# Reading an antibody interface with a PemK/MazF family toxin

A protein surface that mixes positive charges, small polar groups and hydrophobic side chains poses an awkward chemical problem. Covering nonpolar surface is generally rewarded, but every polar group taken out of water needs a new partner. The site considered here, on a type II toxin-antitoxin system PemK/MazF family toxin from Betaproteobacteria, presents this mixture to an antibody Fv. All structures and binding effects described are computational predictions, with no experimental measurement behind them.

Target sequence: MYEAGSIVLIPFPFSDLSSSKRRPVLMLTTADARNDFIAMPLTSKPQPSPSLALTAGPLPEGGHLPLASWIKTDTAFSLSTTQVIKTLGRISEENRIYCVQQFCRYLRQGR

Starting Fv: VH: QVQLQESGPGLVKPSETLSLTCSISGVSVGLDIWSWIRQSPGKGLEWIGYIDDRGRTNYNPSLKSRLTISVDTSKNQFSLKITSVTAADTAVYYCASNLYYDYPLFLYWGQGTPVTVSS VL: EIVLTQSPATLSVSPGGRASLSCRASQSIDDDLSWYQQKPGQAPRLVIYGASQRYTDISPRFSGSRSGTDFNLTISRMQSGDFAVYFCQQGYDDVFTFGQGTKLEIK

Predicted complex (target, then binder):
């Protein structure tokens, strides 16, 4: 069950089927009829704007974030729910909307 | 909040099977990735293997033929067996949570349990 | 197998001093390197991950860096609790290895 605002783990690089590595991503949307959703990557390395910092620990809508992280709000891509390994938790609806707004602002600037 | 504790016999005879259990509290064993790691004066820290949240195992290639790691969800435990032990298997054995977030690492560790292989 | 070589094996530092510990990887591992502190009779505990990121509640006196396959841990203003053995660790190819350790002791 994958809700918008969930932080999930995916294979990384997701195009490299031989890789055992994983990366966290934010689900900006829930899954569509083809089981696809729009995601933003997270990283445990501090990021400049545009980004959203998240502290380690309990997440507002349940679950836990194991390390301090940054959502890269200048990057979005499509994934399938079949690629989701594990759900870690869920951010607030306010923060999900903030990430969407930052991405739209970034795109309007064209940089 | 997540706590791990190793248990098992501290003395094992050569050629027999070393068997250890890690009891987990604060999280379900079936929802995370768990490793065994050992430490000896001769080899330092040595990763043994993990079991993931889907029950799949990955073992250190140097030990793979002698290893079994398994999970018991009803007891919230995972376990290690090493067959045909020798003195080289004498070590302190740790269980640890194997965090796969962006770079894999070992976040929470048990206190360690010493195991001696001796006649 | 990816080998991590730590140096020096032992480092003596006066309280309040500065320590610099080295870990070299035998091949490229990106930033996939963690540092652990181990005190006598205790399990290792995470200090630095991703080459340079401090774990939760780790003092800013601890700093990690990377140059290619060379990684360093620096501890400034050494305190009594910092004298321990330090290990580096990688998991780049899903087979984990540790350095042999650097013992940091009072000069």

Residues are numbered sequentially along each chain, without an antibody numbering scheme.

At the start, heavy-chain CDR-H3 places Tyr101 among the toxin's Pro24, Leu65, Pro66, Leu67 and Leu88, and hydrogen-bonds through Asp102 to toxin Ser44. Heavy-chain Asp32 forms a salt bridge with toxin Lys86, while light-chain Asp31 and Asp32 pair with toxin Lys45 and Lys21, respectively. Each mutant is made from and compared with the current lead, the best design so far, beginning with this Fv.

## The margins near toxin Lys45 and Ala56

The first mutant carries heavy-chain Y103T, and predicted binding is essentially unchanged. Tyr103 in CDR-H3 only grazes toxin Arg23 and Lys45, and threonine sits just as loosely beside Ser44 and Lys45. Elsewhere, CDR-H2 gains contacts while the light-chain salt bridge to toxin Lys21 disappears. The ring seems to contribute little here, and the swap is not kept.

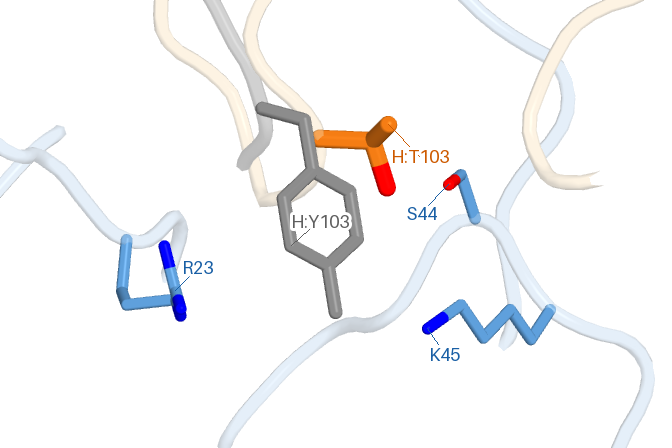
Heavy-chain Y103T is shown with the old side chain in gray, the new one in orange and toxin Arg23, Ser44 and Lys45 in blue. Only one of the repeated predictions is pictured each time, with dashes for its possible hydrogen bonds; some don't hold up in repeat predictions, and the text doesn't count them.

Light-chain T56H, in CDR-L2, is predicted to be tolerated, with no clear gain. Threonine brushes toxin Ala56, whereas histidine finds no steady partner. The salt bridge from light-chain Asp32 to toxin Lys21 again vanishes without evident cost, suggesting that it is dispensable. The starting Fv remains the current lead.

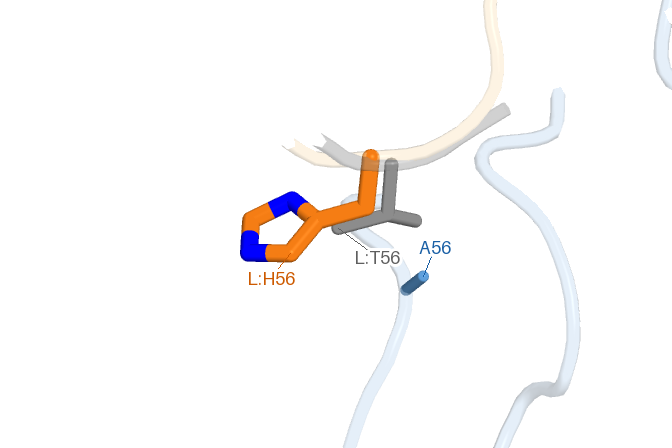
Light-chain T56H is shown beside toxin Ala56.

## Around toxin Lys86 and Arg22

Combining heavy-chain L31G and D52E gives a predicted gain. Position 31 in CDR-H1 hydrogen-bonds to toxin Lys86 through its backbone, so glycine preserves the bond. In CDR-H2, Glu52 lies at the fringe of toxin Arg22, as aspartate does. Added flexibility or a longer reach toward a positive charge might help, but the contacts do not explain the gain. Both swaps enter the current lead.

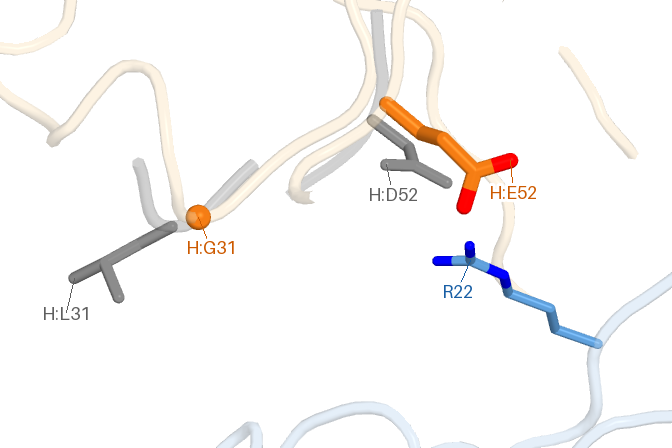
Heavy-chain L31G and D52E are shown with toxin Arg22.

Heavy-chain G31N and D32S, together with light-chain D93Y, are computed to be strongly unfavorable. Asn31 keeps the backbone bond to toxin Lys86, but neutral Ser32 cannot replace the salt bridge to that lysine. Light-chain Tyr93 reaches toxin Phe14 from a CDR-L3 position that previously has no steady contact. The missing charge pair is a plausible cause, although the swaps cannot be separated, and none is kept.

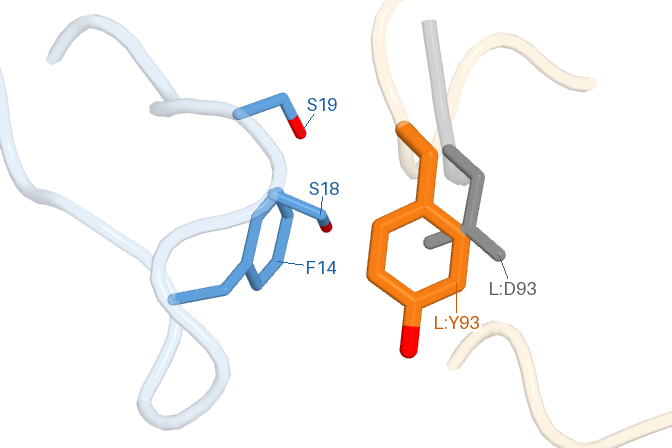
Light-chain D93Y is shown with toxin Phe14, Ser18 and Ser19.

## The hydrophobic pocket around toxin Pro24

With heavy-chain E52F and Y101V plus light-chain D32K, predicted binding is much weaker. Val101 retains contact with toxin Pro24 and makes a backbone hydrogen bond with Arg22, but gives up tyrosine's other hydrophobic contacts and its bond to Ser69. Phe52 settles against toxin Ser19 and Ser20, while the light-chain charge reversal removes the salt bridge to toxin Lys21. Since earlier mutants tolerate losing that bridge, an underfilled pocket is the likelier explanation. The current lead stands.

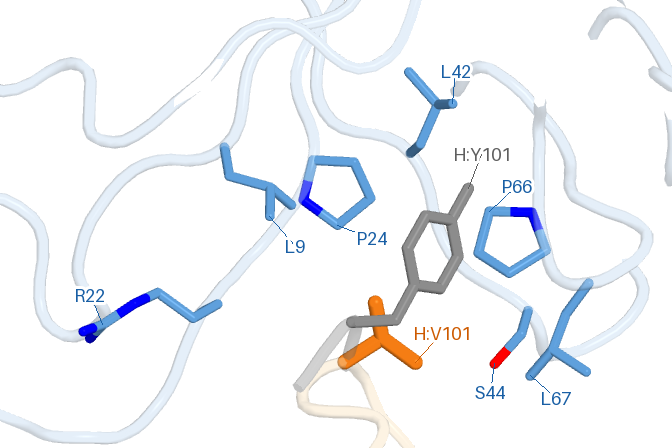
Heavy-chain Y101V is shown among toxin residues including Leu9, Arg22, Pro24, Pro66 and Leu67.

On its own, heavy-chain Y101W is predicted to be advantageous. Tryptophan keeps contact with toxin Pro24, Pro66, Leu67 and Leu88 and adds Leu9 and Arg22, at the expense of Leu65 and the Ser69 hydrogen bond. Its larger ring system probably fills this mostly nonpolar pocket better.

Its neighbors adjust too: heavy-chain Tyr100 now pairs backbone to backbone with toxin Arg22, and heavy-chain Asp102 gains a hydrogen bond to toxin Thr43. The light-chain salt bridge to toxin Lys45 is lost. Trp101 joins Gly31 and Glu52 in the current lead.

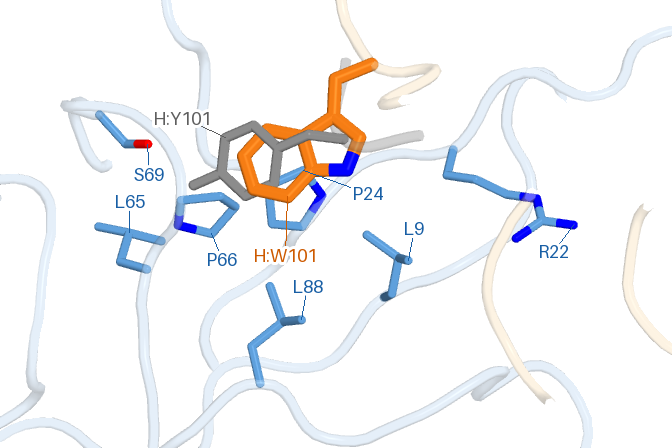
Heavy-chain Y101W is shown with toxin Leu9, Arg22, Pro24, Leu65, Pro66, Ser69 and Leu88.

## CDR-H3 and the toxin's Ser20 to Arg22 stretch

Heavy-chain N98D brings a large predicted loss. Neither asparagine nor aspartate makes steady contact with the toxin, so direct interactions offer no explanation. However, heavy-chain Tyr50 loses its contact with toxin Ser20, and heavy-chain Arg56 lets go of toxin Ser18. A new charge at the base of CDR-H3 may disturb how the binding loops sit together. Asn98 stays.

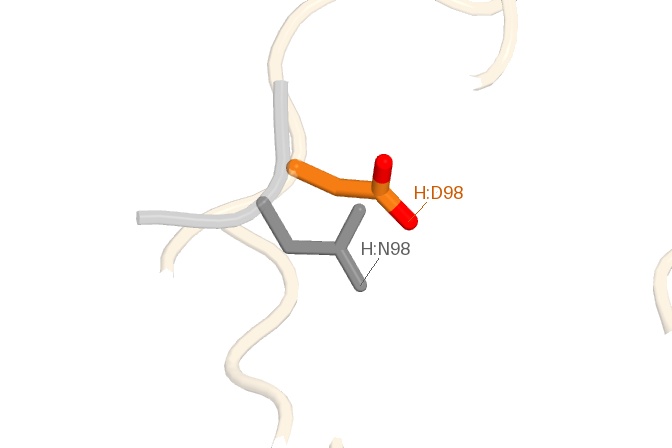
Heavy-chain N98D is shown with no toxin residue close enough to be drawn.

The next mutant, heavy-chain Y100D, is predicted to be very damaging. Tyrosine rests against toxin Ser20 and Lys21; aspartate keeps the Lys21 contact and the backbone bond with Arg22 but leaves Ser20. The hydrogen bond from heavy-chain Glu52 to that serine also goes. An acid can look attractive beside basic residues, yet this one forms no salt bridge and may pay for leaving water without compensation. The swap is dropped.

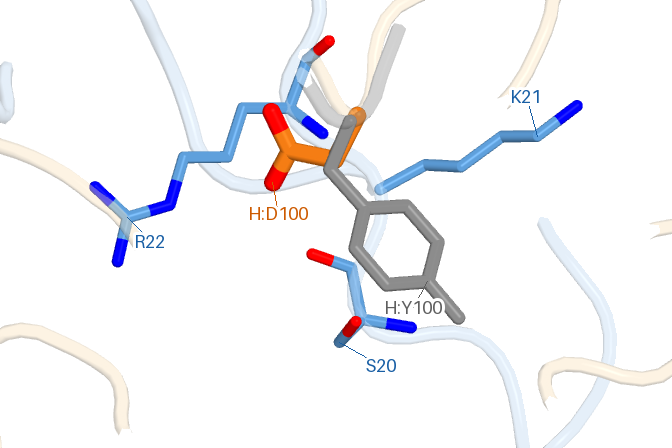
Heavy-chain Y100D is shown with toxin Ser20, Lys21 and Arg22.

When heavy-chain G31Q, Y100H and P104I are made together, predicted binding is improved. Gln31 lies against toxin Lys86, replacing the backbone bond that glycine by now makes to toxin Arg22. His100 gives up contact with toxin Lys21, but keeps the Ser20 contact and Arg22 backbone pairing and adds a hydrogen bond to Ser20. Ile104, like proline, leans on toxin Lys21.

A ring with hydrogen-bonding nitrogens is a reasonable match for a serine, but no single swap can take the credit, especially as other bonds to toxin Ser20 are lost. All three pass into the current lead.

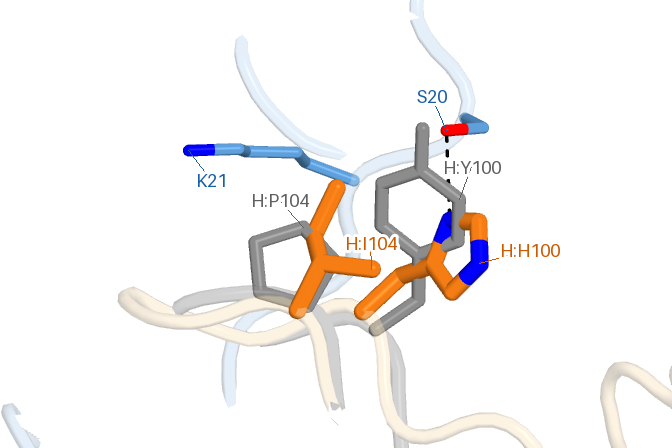
Heavy-chain Y100H and P104I are shown with toxin Ser20 and Lys21.

## CDR-H2 and the toxin's serine-rich loop

Heavy-chain D32L, R54A and R56T are computed to be highly unfavorable as a set. In the current lead, Arg54 hydrogen-bonds to the backbone of toxin Ser19, and Arg56 to that of toxin Leu17, Ser18 and Ser19. Arginine suits such a loop because it carries several hydrogen-bond donors on a long arm. Alanine and threonine make no steady contact, and Leu32 also forfeits the salt bridge to toxin Lys86. Either loss could matter, and the mutant is set aside.

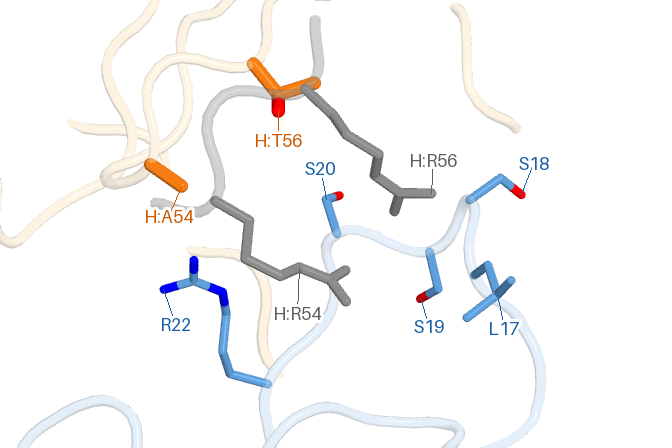
Heavy-chain R54A and R56T are shown with toxin Leu17, Ser18, Ser19, Ser20 and Arg22.

For heavy-chain Q31E, R54Y and R56Y, predicted binding is sharply reduced. Glu31 exchanges packing against toxin Lys86 for a backbone bond to it. Tyr54 has no lasting contact, and Tyr56 merely skims toxin Ser18. Heavy-chain Asp32 is intact this time, which strengthens the inference that the arginines' bonds to the loop matter, even though Arg54 sits near the like charge of toxin Arg22. The current lead is retained.

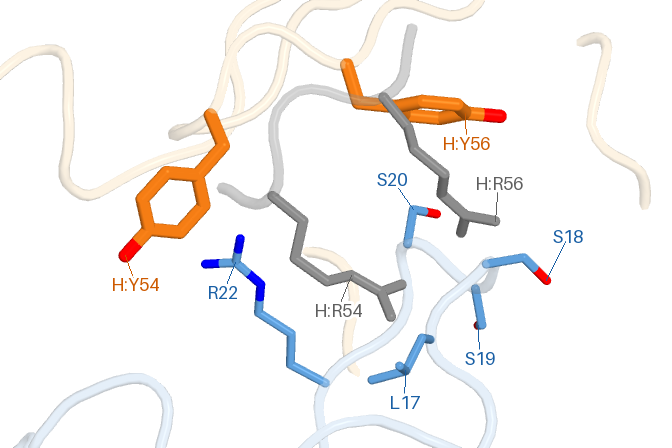
Heavy-chain R54Y and R56Y are shown with toxin Leu17 through Ser20 and Arg22.

## The polar patch at toxin Thr43 and Ser44

Pairing heavy-chain D102G with I104L produces a large predicted loss. Asp102 hydrogen-bonds to toxin Thr43 and to both the side chain and backbone of Ser44, and it lies against Lys45. Glycine has no side chain to sustain this network. Leu104 also draws away from toxin Lys21, and heavy-chain Trp101 loses toxin Leu67. The missing hydrogen bonds are the most obvious suspect, and neither swap is kept.

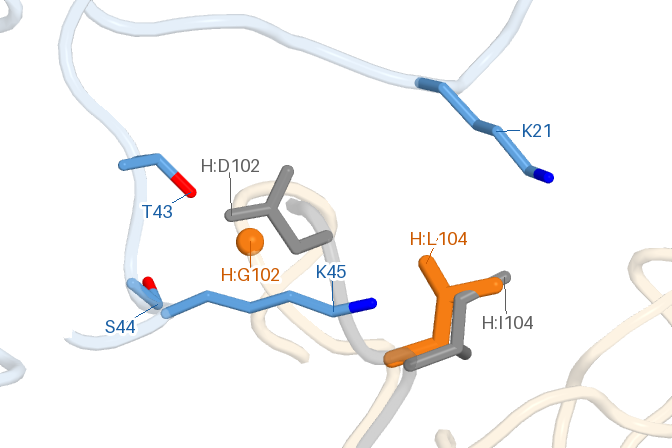
Heavy-chain D102G and I104L are shown with toxin Lys21, Thr43, Ser44 and Lys45.

With heavy-chain H100Q and D102N, predicted binding is weaker. Both new side chains preserve the hydrogen bonds of the old ones, but Gln100 no longer rests against toxin Ser20, nor Asn102 against toxin Lys45. Hydrogen bonding alone therefore seems insufficient: the ring at 100, the negative charge at 102, or both may add something. His100 and Asp102 remain.

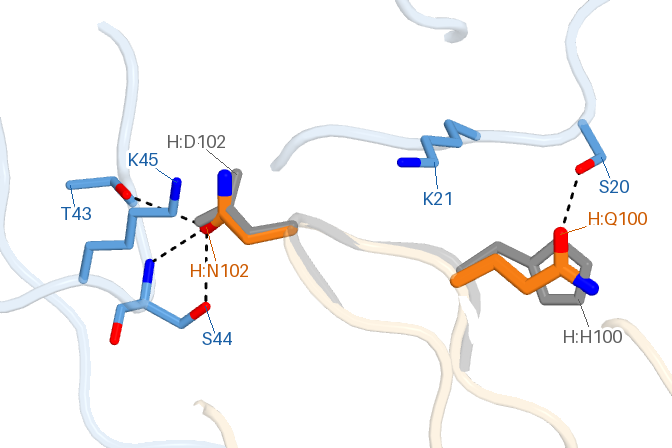
Heavy-chain H100Q and D102N are shown with toxin Ser20, Lys21, Thr43, Ser44 and Lys45.

## The CDR-H1 and CDR-H2 flank

Heavy-chain D32F with I33L is computed to be unfavorable. Phe32 trades the salt bridge with toxin Lys86 for a glancing touch on Pro66, while position 33 stays loosely near toxin Ser20 and Arg22. Heavy-chain Ser28 picks up a hydrogen bond to the lysine, apparently without making up the difference. Every mutant that replaces heavy-chain Asp32 shows a predicted loss, though always alongside other swaps. The current lead holds.

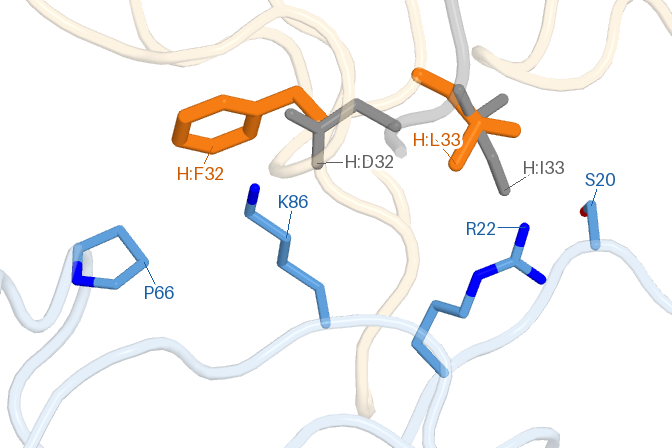
Heavy-chain D32F and I33L are shown with toxin Ser20, Arg22, Pro66 and Lys86.

Heavy-chain R56E plus light-chain T56S reduces predicted binding. Glutamate cannot donate hydrogen bonds to backbone carbonyls as arginine does, and the bonds to toxin Leu17, Ser18 and Ser19 disappear. The light-chain swap removes only faint contacts with toxin Ala56 and Pro66, at a position that earlier tolerates histidine. This points toward the arginine as the main cause, and neither swap is carried forward.

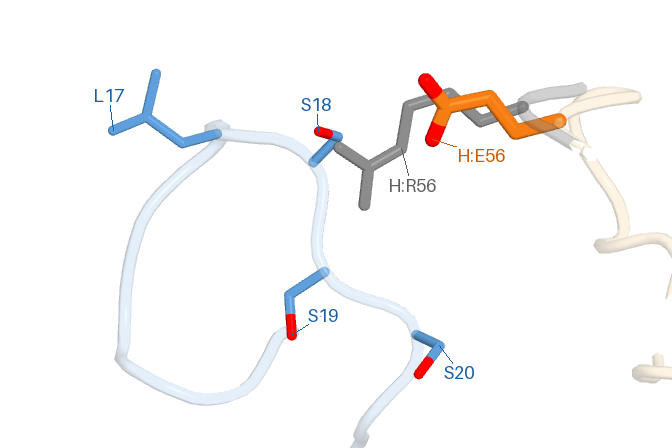
Heavy-chain R56E is shown with toxin Leu17, Ser18, Ser19 and Ser20.

## The surface around toxin Pro66 and Leu67

Heavy-chain Q31V and W101E, combined with light-chain Y49I, are predicted to be severely damaging. Val31 still contacts toxin Lys86, and framework Ile49 still contacts toxin Leu67. Glu101, however, retains only toxin Pro24 from tryptophan's broad set of neighbors. Emptying a hydrophobic pocket while introducing a charge probably accounts for much of the loss. The mutant is discarded.

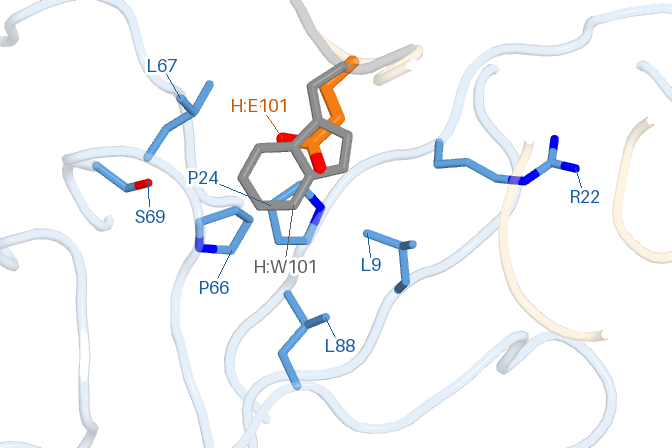
Heavy-chain W101E is shown with toxin Leu9, Arg22, Pro24, Pro66, Leu67, Ser69 and Leu88.

Heavy-chain L107V with light-chain D31Y and T56D leaves predicted binding far weaker. The original residues make only marginal contacts: Leu107 with toxin Pro66 and Leu67, Asp31 with toxin Lys45, and Thr56 with toxin Ala56 and Pro66. None of the replacements makes a steady one. Farther off, heavy-chain Arg56 loses its bond to toxin Ser19 and heavy-chain Trp101 its contact with toxin Arg22, but these shifts do not clearly explain so large an effect. The swaps are not adopted.

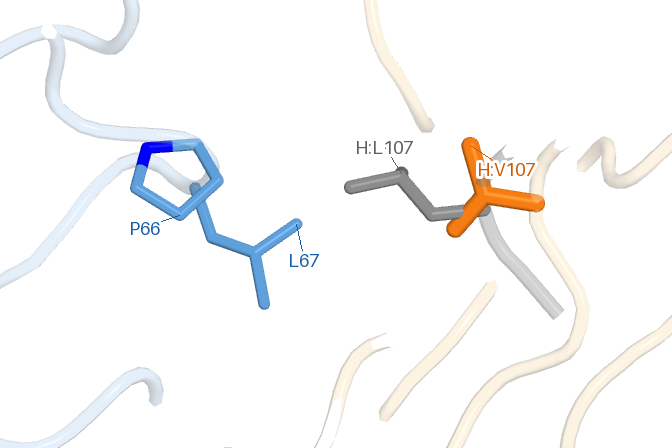
Heavy-chain L107V is shown with toxin Pro66 and Leu67.

## The interface as a whole

The best design overall carries heavy-chain L31Q (by way of glycine), D52E, Y100H, Y101W and P104I, with the light chain unchanged. Its predicted binding is much stronger than that of the starting Fv, and its interface is modelled with confidence.

Final Fv: VH: QVQLQESGPGLVKPSETLSLTCSISGVSVGQDIWSWIRQSPGKGLEWIGYIEDRGRTNYNPSLKSRLTISVDTSKNQFSLKITSVTAADTAVYYCASNLHWDYILFLYWGQGTPVTVSS VL: EIVLTQSPATLSVSPGGRASLSCRASQSIDDDLSWYQQKPGQAPRLVIYGASQRYTDISPRFSGSRSGTDFNLTISRMQSGDFAVYFCQQGYDDVFTFGQGTKLEIK

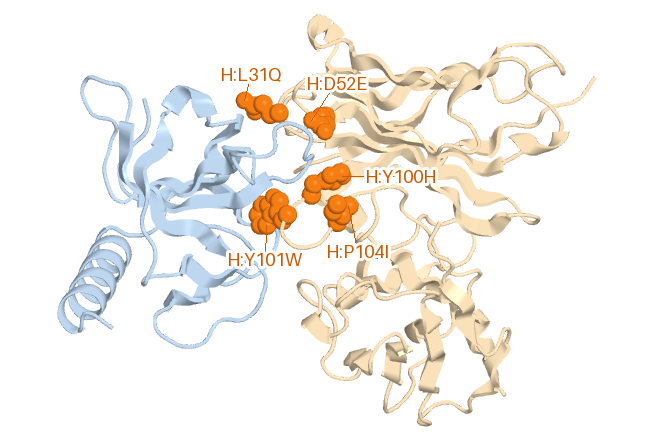
The final complex is shown with the toxin in pale blue, the Fv in pale orange and the side chains that differ from the start as orange spheres.

The predictions favor an interface carried mainly by the heavy chain. Its center is a large aromatic residue at position 101, best served by tryptophan among those tried, in the pocket lined by toxin Leu9, Pro24, Pro66, Leu67 and Leu88. On either side, they favor a polar ring such as histidine at heavy-chain 100, against toxin Ser20, and aspartate at heavy-chain 102, bonded to toxin Thr43 and Ser44.

Around that center, the favored heavy chain has Asp32 for toxin Lys86, Glu52 and Asp53 for toxin Arg22, and Arg54 and Arg56 as donors to the serine-rich loop's backbone. These assignments are less certain because they rest on modelled contacts and combined swaps. Heavy-chain 103 and light-chain 56 each tolerate a single swap in the starting Fv.

The predictions argue against small or charged residues at heavy-chain 101, against removing the outer polar anchors, and against aspartate at heavy-chain 98 or 100. Although this site is rich in lysine and arginine, they favor negative charge where it has a well-placed partner, and they caution against assuming that a residue with little direct contact is free to change.